A methionine, flanked in sequence by a phenylalanine and a glycine, lies at the heart of the site examined here on a DUF1858 domain-containing protein. The binder is a 116-residue nanobody. All structures and outcomes below come from a structure prediction model rather than measurement, so real binding may differ.

Target sequence: MAEKIADLNKTLYDLTAEYPELIDALFELGFMGVKNPVMRETHGKQMTVKTGCGHLGLDLKQVAAALRAKGFTVKE

Starting nanobody: QLQLVESGGGLVQAGGSMRLSCAASGTISEYWVGWHRQAPGKQRELVAKIGGGITIYDDSVKGRFTISRDNTKNTVYLQMNSLKVEDTAVYYCAARVWDPFSETYWGQGTQVTVSS

The predicted pose of the binder on its target:
């Protein structure tokens, strides 16, 4: 099975385009706008998981751990 | 344009409980929704917020306050237990989407007064 890499420095648009299964995971982790395709193609091109954690007050390590639990290798 | 209306505030004795409600004019599932408070002469500060499967609380209220959401009623609640005089403030409901480019919507505020 090919390695799944969640690069937290990619935009939310690029990350969810590469791995559509991340849409639901990121929604539950506080990035609720990623379920809206218009938001992905606009605001999602200007935000990464890393910068989004800063703006939302989320713990990046907890988000990374949740993505690892879903089978991703996480690049921070 | 999302509109937020708070209710449930009032006067309560220290040690008591109170539940605040924030009714939204539309679907809130894509918003971070939360409560801020402002005591006289102080800056408005975050109390609690809920988004997706995440809740976040200020340390001063952990274990005493619980934020919850009813998506069928587009309503967010703040259950406040073991209230202290220092919890006295105007409590504001706020909603914003997940990114910094989007507007924050604010309610009108509801006064909570905790007497000793």
């Amino acid at each position: 099975m090919a390695e799944k890499i969640a690069d937290l420095n990619k935009t939310l648009y690029d990350l969810t385009a590469e791995y559509p299964e991340l849409i639901d995971a990121l929604f539950e982790l506080g990035f609720m706008g990623v379920k809206n395709p218009v938001m992905r193609e606009t605001h999602g091109k200007q935000m990464t998981v890393k910068t989004g954690c800063g703006h939302l007050g989320l713990d990046l390590k907890q988000v990374a751990a949740a993505l690892r639990a879903k089978g991703f290798t996480v690049k921070e | 344009q999302l509109q937020l209306v708070e209710s449930g505030g009032g006067l309560v004795q220290a040690g008591g409980s109170m539940r605040l409600s924030c009714a939204a004019s539309g679907t809130i599932s894509e918003y971070w929704v939360g409560w801020h408070r402002q005591a006289p002469g102080k800056q408005r500060e975050l109390v609690a917020k809920i988004g997706g499967g995440i809740t976040i609380y200020d340390d001063s209220v952990k274990g005493r306050f619980t934020i919850s959401r009813d998506n069928t009623k587009n309503t967010v609640y703040l259950q406040m237990n073991s209230l202290k005089v220092e919890d006295t403030a105007v409590y504001y409901c706020a909603a914003r989407v997940w990114d910094p480019f989007s507007e924050t919507y604010w309610g009108q505020g509801t006064q909570v007064t905790v007497s000793s």

Each variant makes one substitution in the parent, meaning the best nanobody so far. Residues are numbered sequentially along each chain, not by an antibody scheme.

## Variant 1: I54V

Q: Ile54, in the binder's CDR2 loop, rests against target Leu29. What is the expected effect of I54V?

A: It is expected to enhance binding, and it is carried forward. Val54 still meets Leu29, with one carbon fewer. Elsewhere, binder Glu30, Val97 and Phe101 pick up target Phe27, Met39 and His43 respectively, while binder Trp98 leaves target Leu56 and binder Asp99 leaves His43. A small hydrophobic group seems sufficient here, though the local contact does not explain the gain.

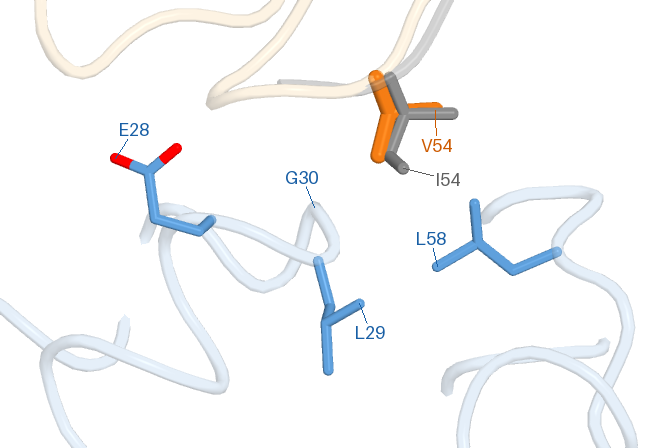
I54V is shown with target Glu28, Leu29, Gly30 and Leu58, the old side chain in gray, the new in orange and target residues in blue. These views use one predicted model apiece and draw its polar contacts as dashes; a bond that most other predictions lack is treated as absent in the text.

## Variant 2: P100G

Q: Pro100, in CDR3, lies against target His55. Where does P100G stand relative to the parent?

A: Far ahead in predicted binding, so it becomes the parent. The Gly100 backbone hydrogen-bonds to His55. Binder Glu30 moves from target Phe27 to a hydrogen bond with Asn36, and binder Trp98 gains target Phe31, although the bond from binder Trp32 to target Gly30 and the contact from binder Val97 to target Met39 disappear. Glycine offers flexibility and a backbone NH that proline lacks, which probably lets the loop settle against the histidine.

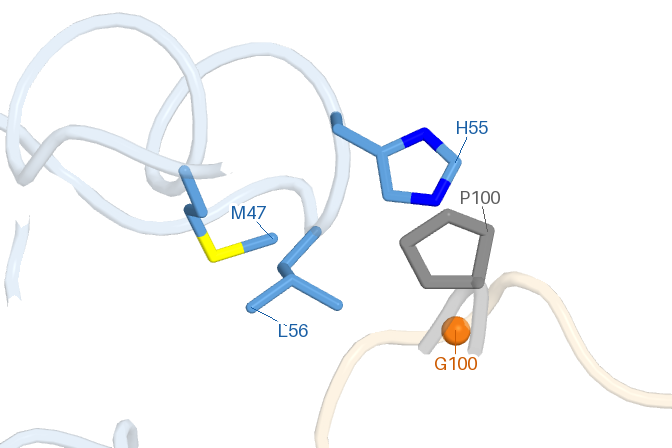
P100G is shown with target Met47, His55 and Leu56.

## Variant 3: V97L

Q: Val97, in CDR3, now has no consistent contact with the target. Does V97L help or hurt?

A: It is predicted to help, and it is kept. Leu97 reaches target Met39, as does binder Trp98, and binder Phe101 gains target Met47. Leucine extends one carbon farther than valine, plausibly closing a gap to the greasy methionine side chain.

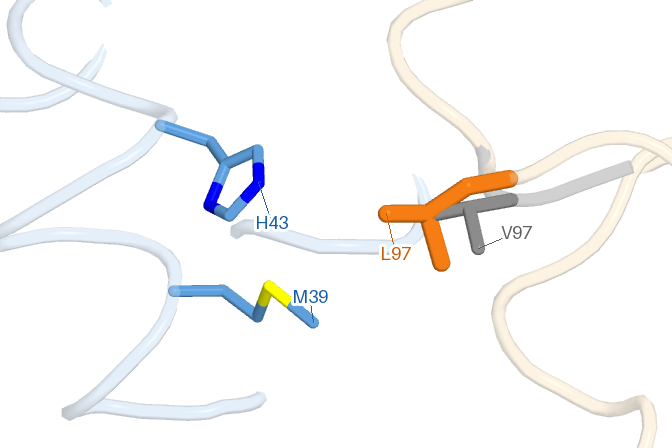
V97L is shown with target Met39 and His43.

## Variant 4: K49V

Q: Lys49, in CDR2, donates a hydrogen bond to the backbone of target Leu56. Is K49V a tighter or looser binder than the parent?

A: Much looser, by prediction, so Lys49 stays. Val49 finds no lasting partner. A backbone hydrogen bond from binder Gly53 to target Glu28 also goes, as does the contact between binder Phe101 and target Met47. The likely problem is that valine has neither lysine's reach nor its charged tip.

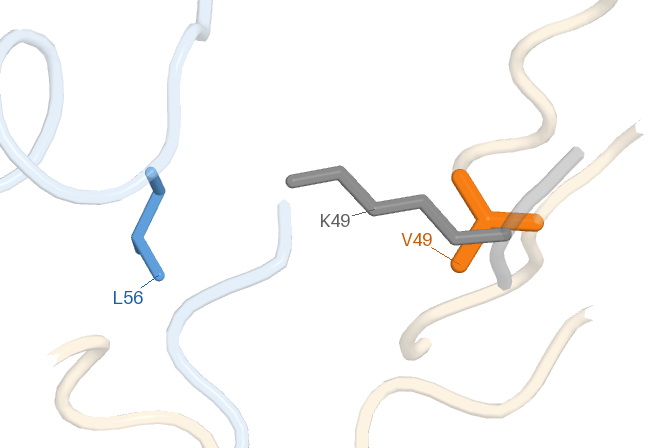
K49V is shown with target Leu56.

## Variant 5: G52M

Q: Gly52, in CDR2, only grazes target Phe27, Glu28 and Met32. Is G52M stronger or weaker than the parent?

A: It is predicted to be far weaker and is dropped. The model cannot place this variant reliably, so there are no new contacts to read. Perhaps the loop runs too close to the target to fit a side chain, or needs a bend that glycine makes most easily.

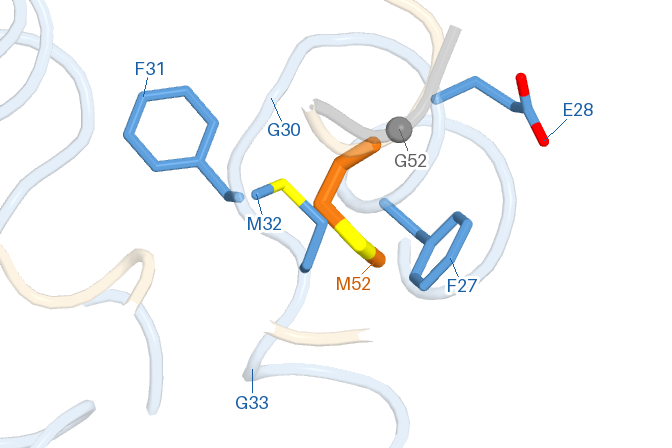
G52M is overlaid on the parent's pose, beside target Phe27, Glu28 and Gly30 through Gly33.

## Variant 6: G51Q

Q: Neighboring Gly51 lightly brushes target Glu28, Gly30 and Met32. Which binds more tightly, G51Q or the parent?

A: The parent does, by a wide predicted margin, and it is retained. No dependable binding arrangement emerges for the variant. Glutamine may crowd the target or distort CDR2, a reminder that light contact need not mean spare room.

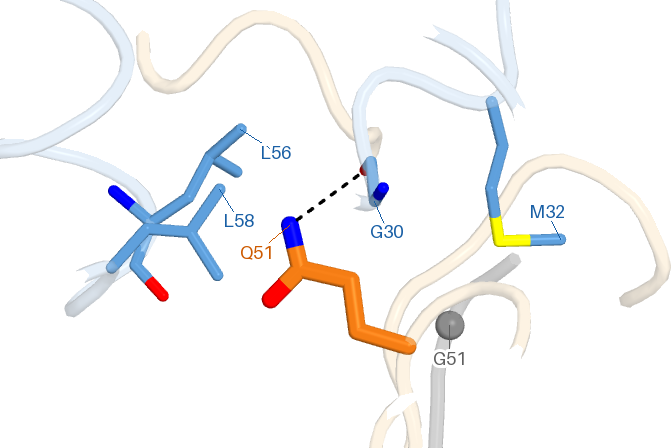
G51Q is shown with target Gly30, Met32, Leu56 and Leu58.

## Variant 7: W98S

Q: Trp98, in CDR3, nestles among target Leu12, Phe31, Met32, Gly33, Met39 and His43. What should W98S do to binding?

A: It is expected to diminish binding, so Trp98 stays. Ser98 touches target Phe31 and Leu56 and hydrogen-bonds to the backbone of Met32 and Gly33. Binder Leu97 loses target Met39, and binder Phe101 trades target Met47 and His55 for Gln46. New hydrogen bonds, here and elsewhere, apparently make up only partly for removing a large ring from a mostly hydrophobic pocket.

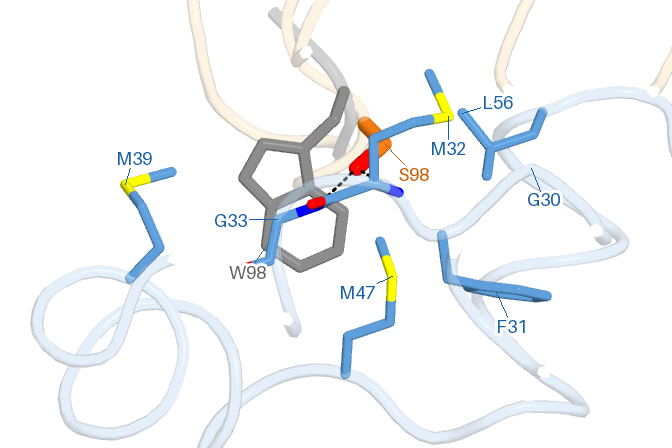
W98S is shown with target Gly30 through Gly33, Met39, Met47 and Leu56.

## Variant 8: D99M

Q: Asp99, in CDR3, leans on target His43 and hydrogen-bonds through its backbone to target His55. Where does D99M rank against the parent?

A: Far behind in modelled binding, and it is set aside. Met99 gives up both histidines for target Leu56. Binder Glu30 loses target Asn36, and binder Trp98 loses target Phe31. A long hydrophobic side chain may pull the loop out of an arrangement that the short, polar aspartate supports.

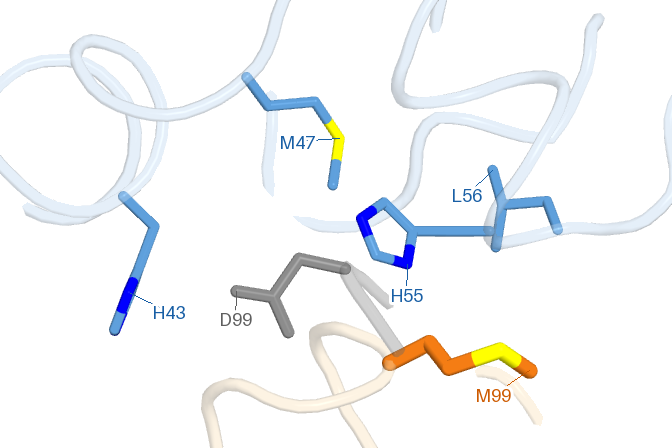
D99M is shown with target His43, Met47, His55 and Leu56.

## Variant 9: I56L

Q: The binder's Ile56, in CDR2, just skims target Gly57 and Leu58. Does I56L help or hurt?

A: Neither: predicted binding is about the same, and the parent keeps isoleucine. The new leucine skims the same residues, although binder Phe101 loses target Met47. This position seems too peripheral for the difference between two similar side chains to matter.

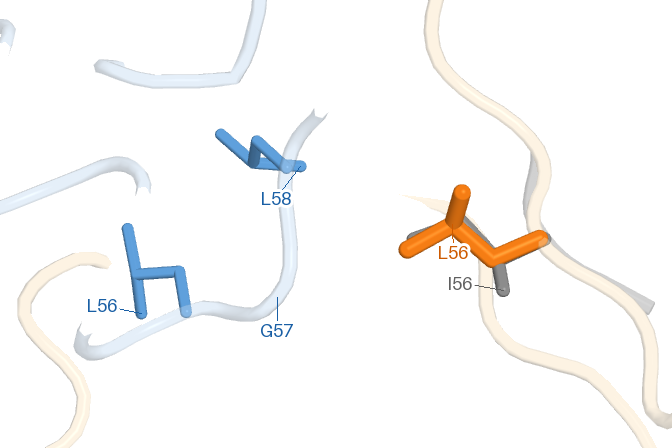
The binder's I56L is shown with target Leu56, Gly57 and Leu58.

## Variant 10: K49Y

Q: K49Y puts tyrosine in place of the lysine that bonds to the backbone of target Leu56. Is binding tighter or looser?

A: Far looser in the prediction, leaving the parent unchanged. The variant has no trustworthy placement on the target. Tyrosine can donate a hydrogen bond, but its rigid, uncharged ring is probably a poor substitute for a flexible chain ending in an amine.

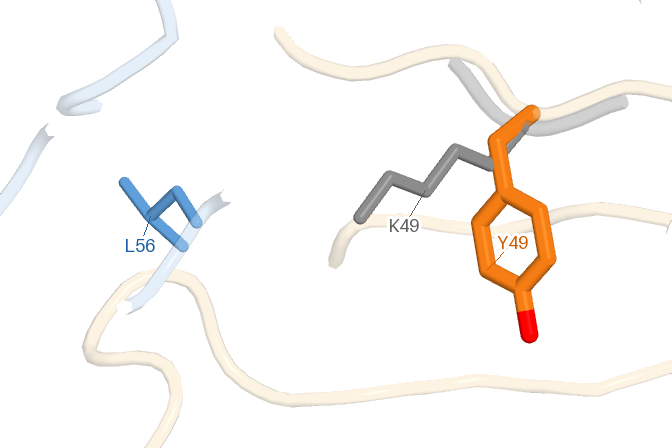
K49Y is shown with target Leu56.

## Variant 11: G52F

Q: G52F adds an aromatic ring where glycine lightly meets target Phe27, Glu28 and Met32. Is this a stronger or weaker binder?

A: A much weaker one, as computed, so Gly52 remains. Again the model settles on no reliable complex. Flexible methionine and rigid phenylalanine fare alike, which suggests a lack of space or a need for glycine's backbone freedom.

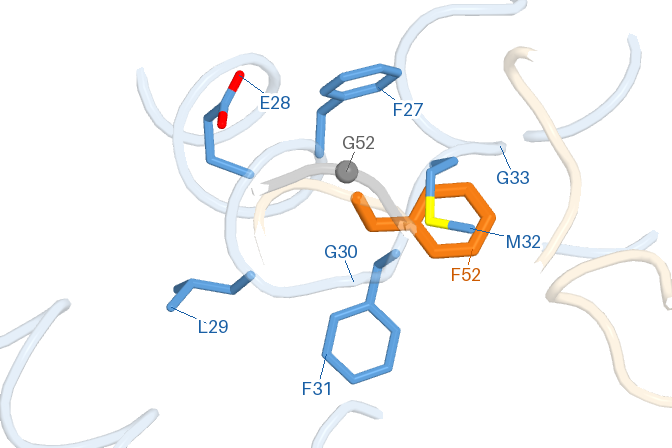
G52F is overlaid on the parent's pose, beside target Phe27 through Gly33.

## Variant 12: G100E

Q: The backbone of binder Gly100 hydrogen-bonds to target His55. Between G100E and the parent, which binds more tightly?

A: The parent is predicted to bind far more tightly, and it stays. Glu100 rests on His55 without that hydrogen bond. Binder Glu30 loses target Asn36, and binder Leu97 loses target Met39. Adding a side chain seems to undo the loop geometry that glycine allows.

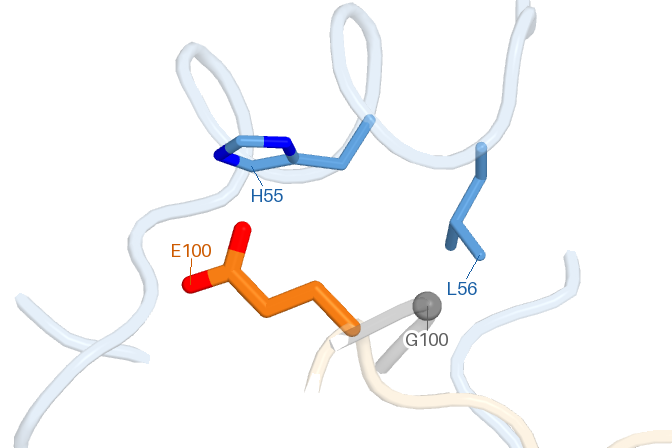
G100E is shown with target His55 and Leu56.

## Variant 13: V54R

Q: Binder Val54 sits against target Leu29. What effect is expected from V54R?

A: Binding is expected to fall sharply, so valine is kept. Arg54 still touches Leu29 and adds hydrogen bonds to its backbone and to target Gln62, while binder Glu30 loses its packing against target Asn36. These contacts do not explain so large a drop. One possibility is that confining a long, charged side chain beside a leucine costs more than the new bonds repay.

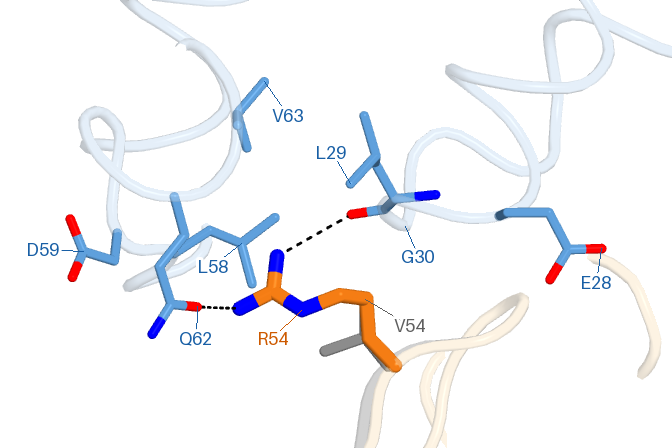
V54R is shown with nearby target residues, including Leu29, Leu58 and Gln62.

## Variant 14: K49W

Q: K49W brings tryptophan to the position that hydrogen-bonds with the backbone of target Leu56. Where does it stand against the parent?

A: Far behind in predicted binding, and it is not adopted. Trp49 makes no persistent contact, and binder Leu97 loses target Met39. With valine, tyrosine and tryptophan all disfavored, lysine's slender reach and charged donor look like the features that count.

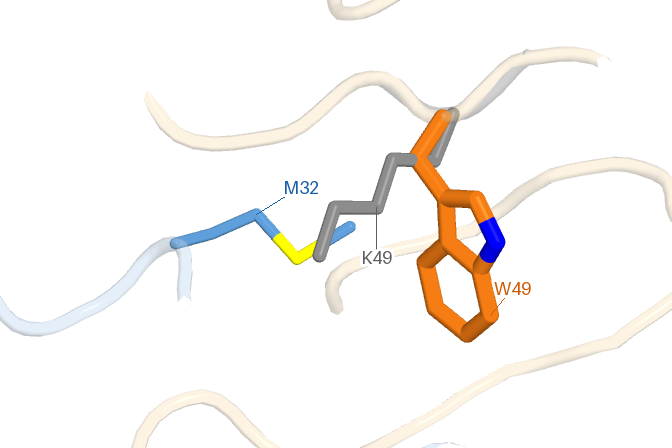
K49W is shown near target Met32, with the parent binder laid onto the variant's pose.

## Variant 15: W98M

Q: Binder Trp98 contacts target Leu12, Phe31, Met32, Gly33, Met39 and His43. Does W98M help or hurt?

A: It is predicted to hurt badly, and the parent stands. The model finds no convincing way to seat the variant. Hydrophobic character alone appears insufficient, perhaps because methionine cannot reproduce tryptophan's broad, flat surface.

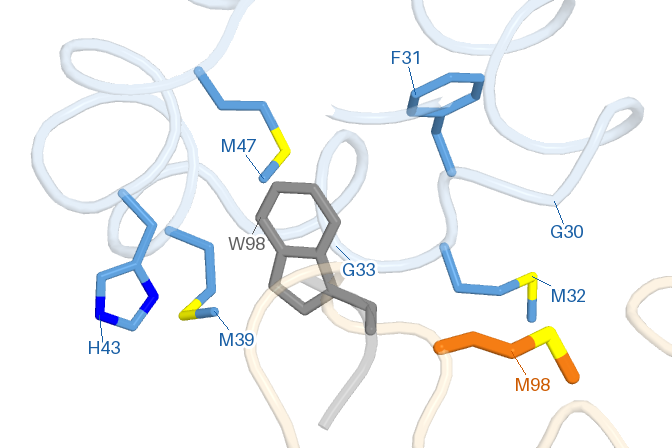
W98M is shown with target Gly30 through Gly33, Met39, His43 and Met47.

## Variant 16: Y31L

Q: Tyr31, in CDR1, makes only glancing contact with target Met32. Is Y31L tighter or looser than the parent?

A: Much looser in the model, so Tyr31 is retained. Leu31 makes the same faint contact, leaving the result unexplained at the interface. The tyrosine might help support the binder's own loops.

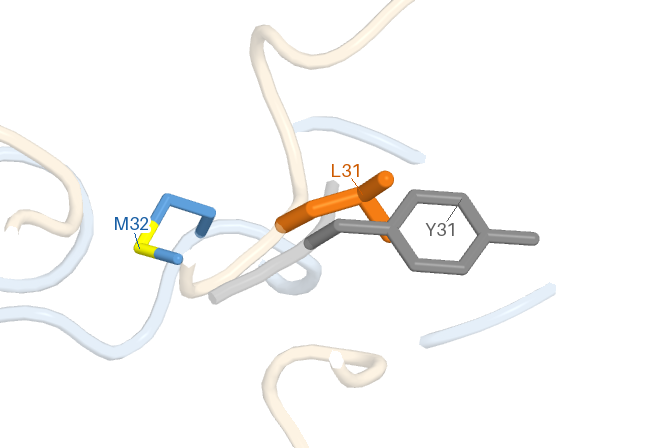
Y31L is shown with target Met32.

## Variant 17: W98Y

Q: W98Y changes the aromatic ring that lies among target Leu12, Phe31, Met32, Gly33, Met39 and His43. Is the variant stronger or weaker?

A: Far weaker, by prediction, and it is discarded. Its position on the target is uncertain. The pocket seems to favor tryptophan's particular shape. Size alone is not the rule, since serine loses less than tyrosine or methionine, possibly thanks to its bonds to the target backbone.

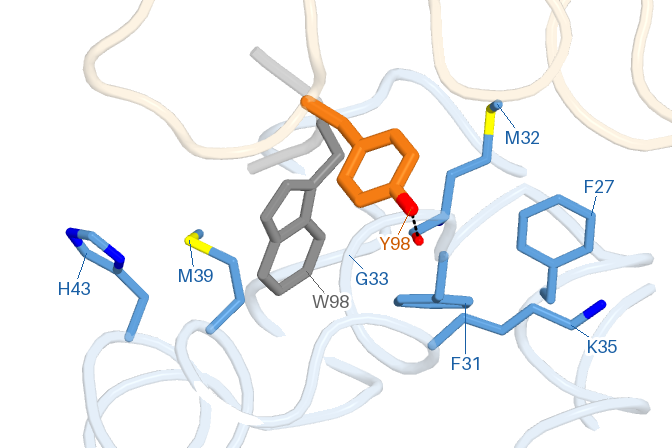
W98Y is shown with target Phe27, Phe31 through Gly33, Lys35, Met39 and His43.

## Variant 18: G100V

Q: G100V replaces the glycine whose backbone bonds to target His55. Which holds the target more tightly, variant or parent?

A: The parent, by a large computed margin, so glycine stays. Val100 touches His55 but lacks the hydrogen bond. Despite some gains elsewhere, binder Glu30 loses target Asn36 and binder Phe101 loses target Met47. Proline, glutamate and valine all miss the same bond, pointing to backbone geometry as the likely cause.

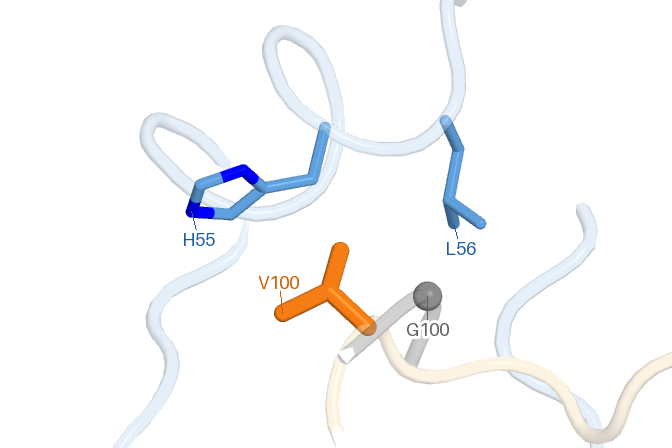
G100V is shown with target His55 and Leu56.

## Variant 19: L97I

Q: Binder Leu97 presses against target Met39. What is the expected effect of L97I?

A: It is expected to diminish binding greatly, and leucine is kept. Ile97 only brushes target Met32, Gly33 and Met39. Like valine, isoleucine branches next to the backbone, whereas leucine carries its bulk farther out, where it can apparently meet Met39.

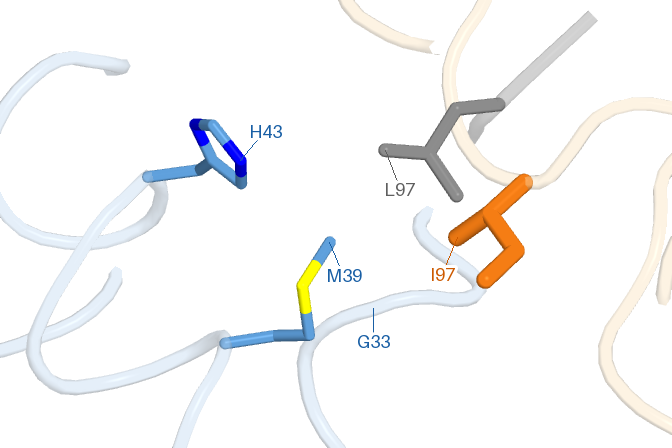
L97I is shown with target Gly33, Met39 and His43.

## What the predictions favor

The best design overall is variant 3, which combines I54V, P100G and V97L and is predicted to bind far better than the starting nanobody.

Final sequence: QLQLVESGGGLVQAGGSMRLSCAASGTISEYWVGWHRQAPGKQRELVAKIGGGVTIYDDSVKGRFTISRDNTKNTVYLQMNSLKVEDTAVYYCAARLWDGFSETYWGQGTQVTVSS

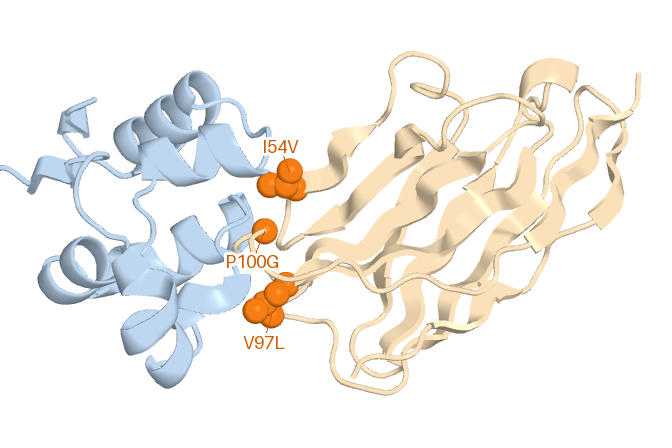
The final complex is shown with the target in pale blue, the binder in pale orange and the side chains that differ from the start as orange spheres.

The predictions favor an interface built around CDR3. Tryptophan at binder position 98 fills the pocket lined by target Leu12, Phe31, Met32, Gly33, Met39 and His43, and leucine at 97 extends the packing on Met39. Aspartate at 99 and glycine at 100 present their backbone to target His55, while binder Phe101 covers target Met47 and His55.

In CDR2, they favor lysine at 49 for the backbone of target Leu56, glycines at 51 and 52, and a compact valine at 54 against target Leu29, with binder Gly53 bonding to target Glu28. In CDR1, tyrosine is preferred over leucine at 31. Binder Glu30 bonds to target Asn36, and binder Trp32 lies on target Gly30, Met32 and Leu58, though no variant tests those two positions, or 53 and 101.

The predictions argue against bulky side chains at binder positions 51 and 52, replacing Gly100, branching next to the backbone at 97, methionine at 99 and arginine at 54. None of the substitutes tried for Lys49 or Trp98 matches the original. As modelled, this target wants closely fitted hydrophobic side chains, carried on loops that leave the backbone free to form hydrogen bonds.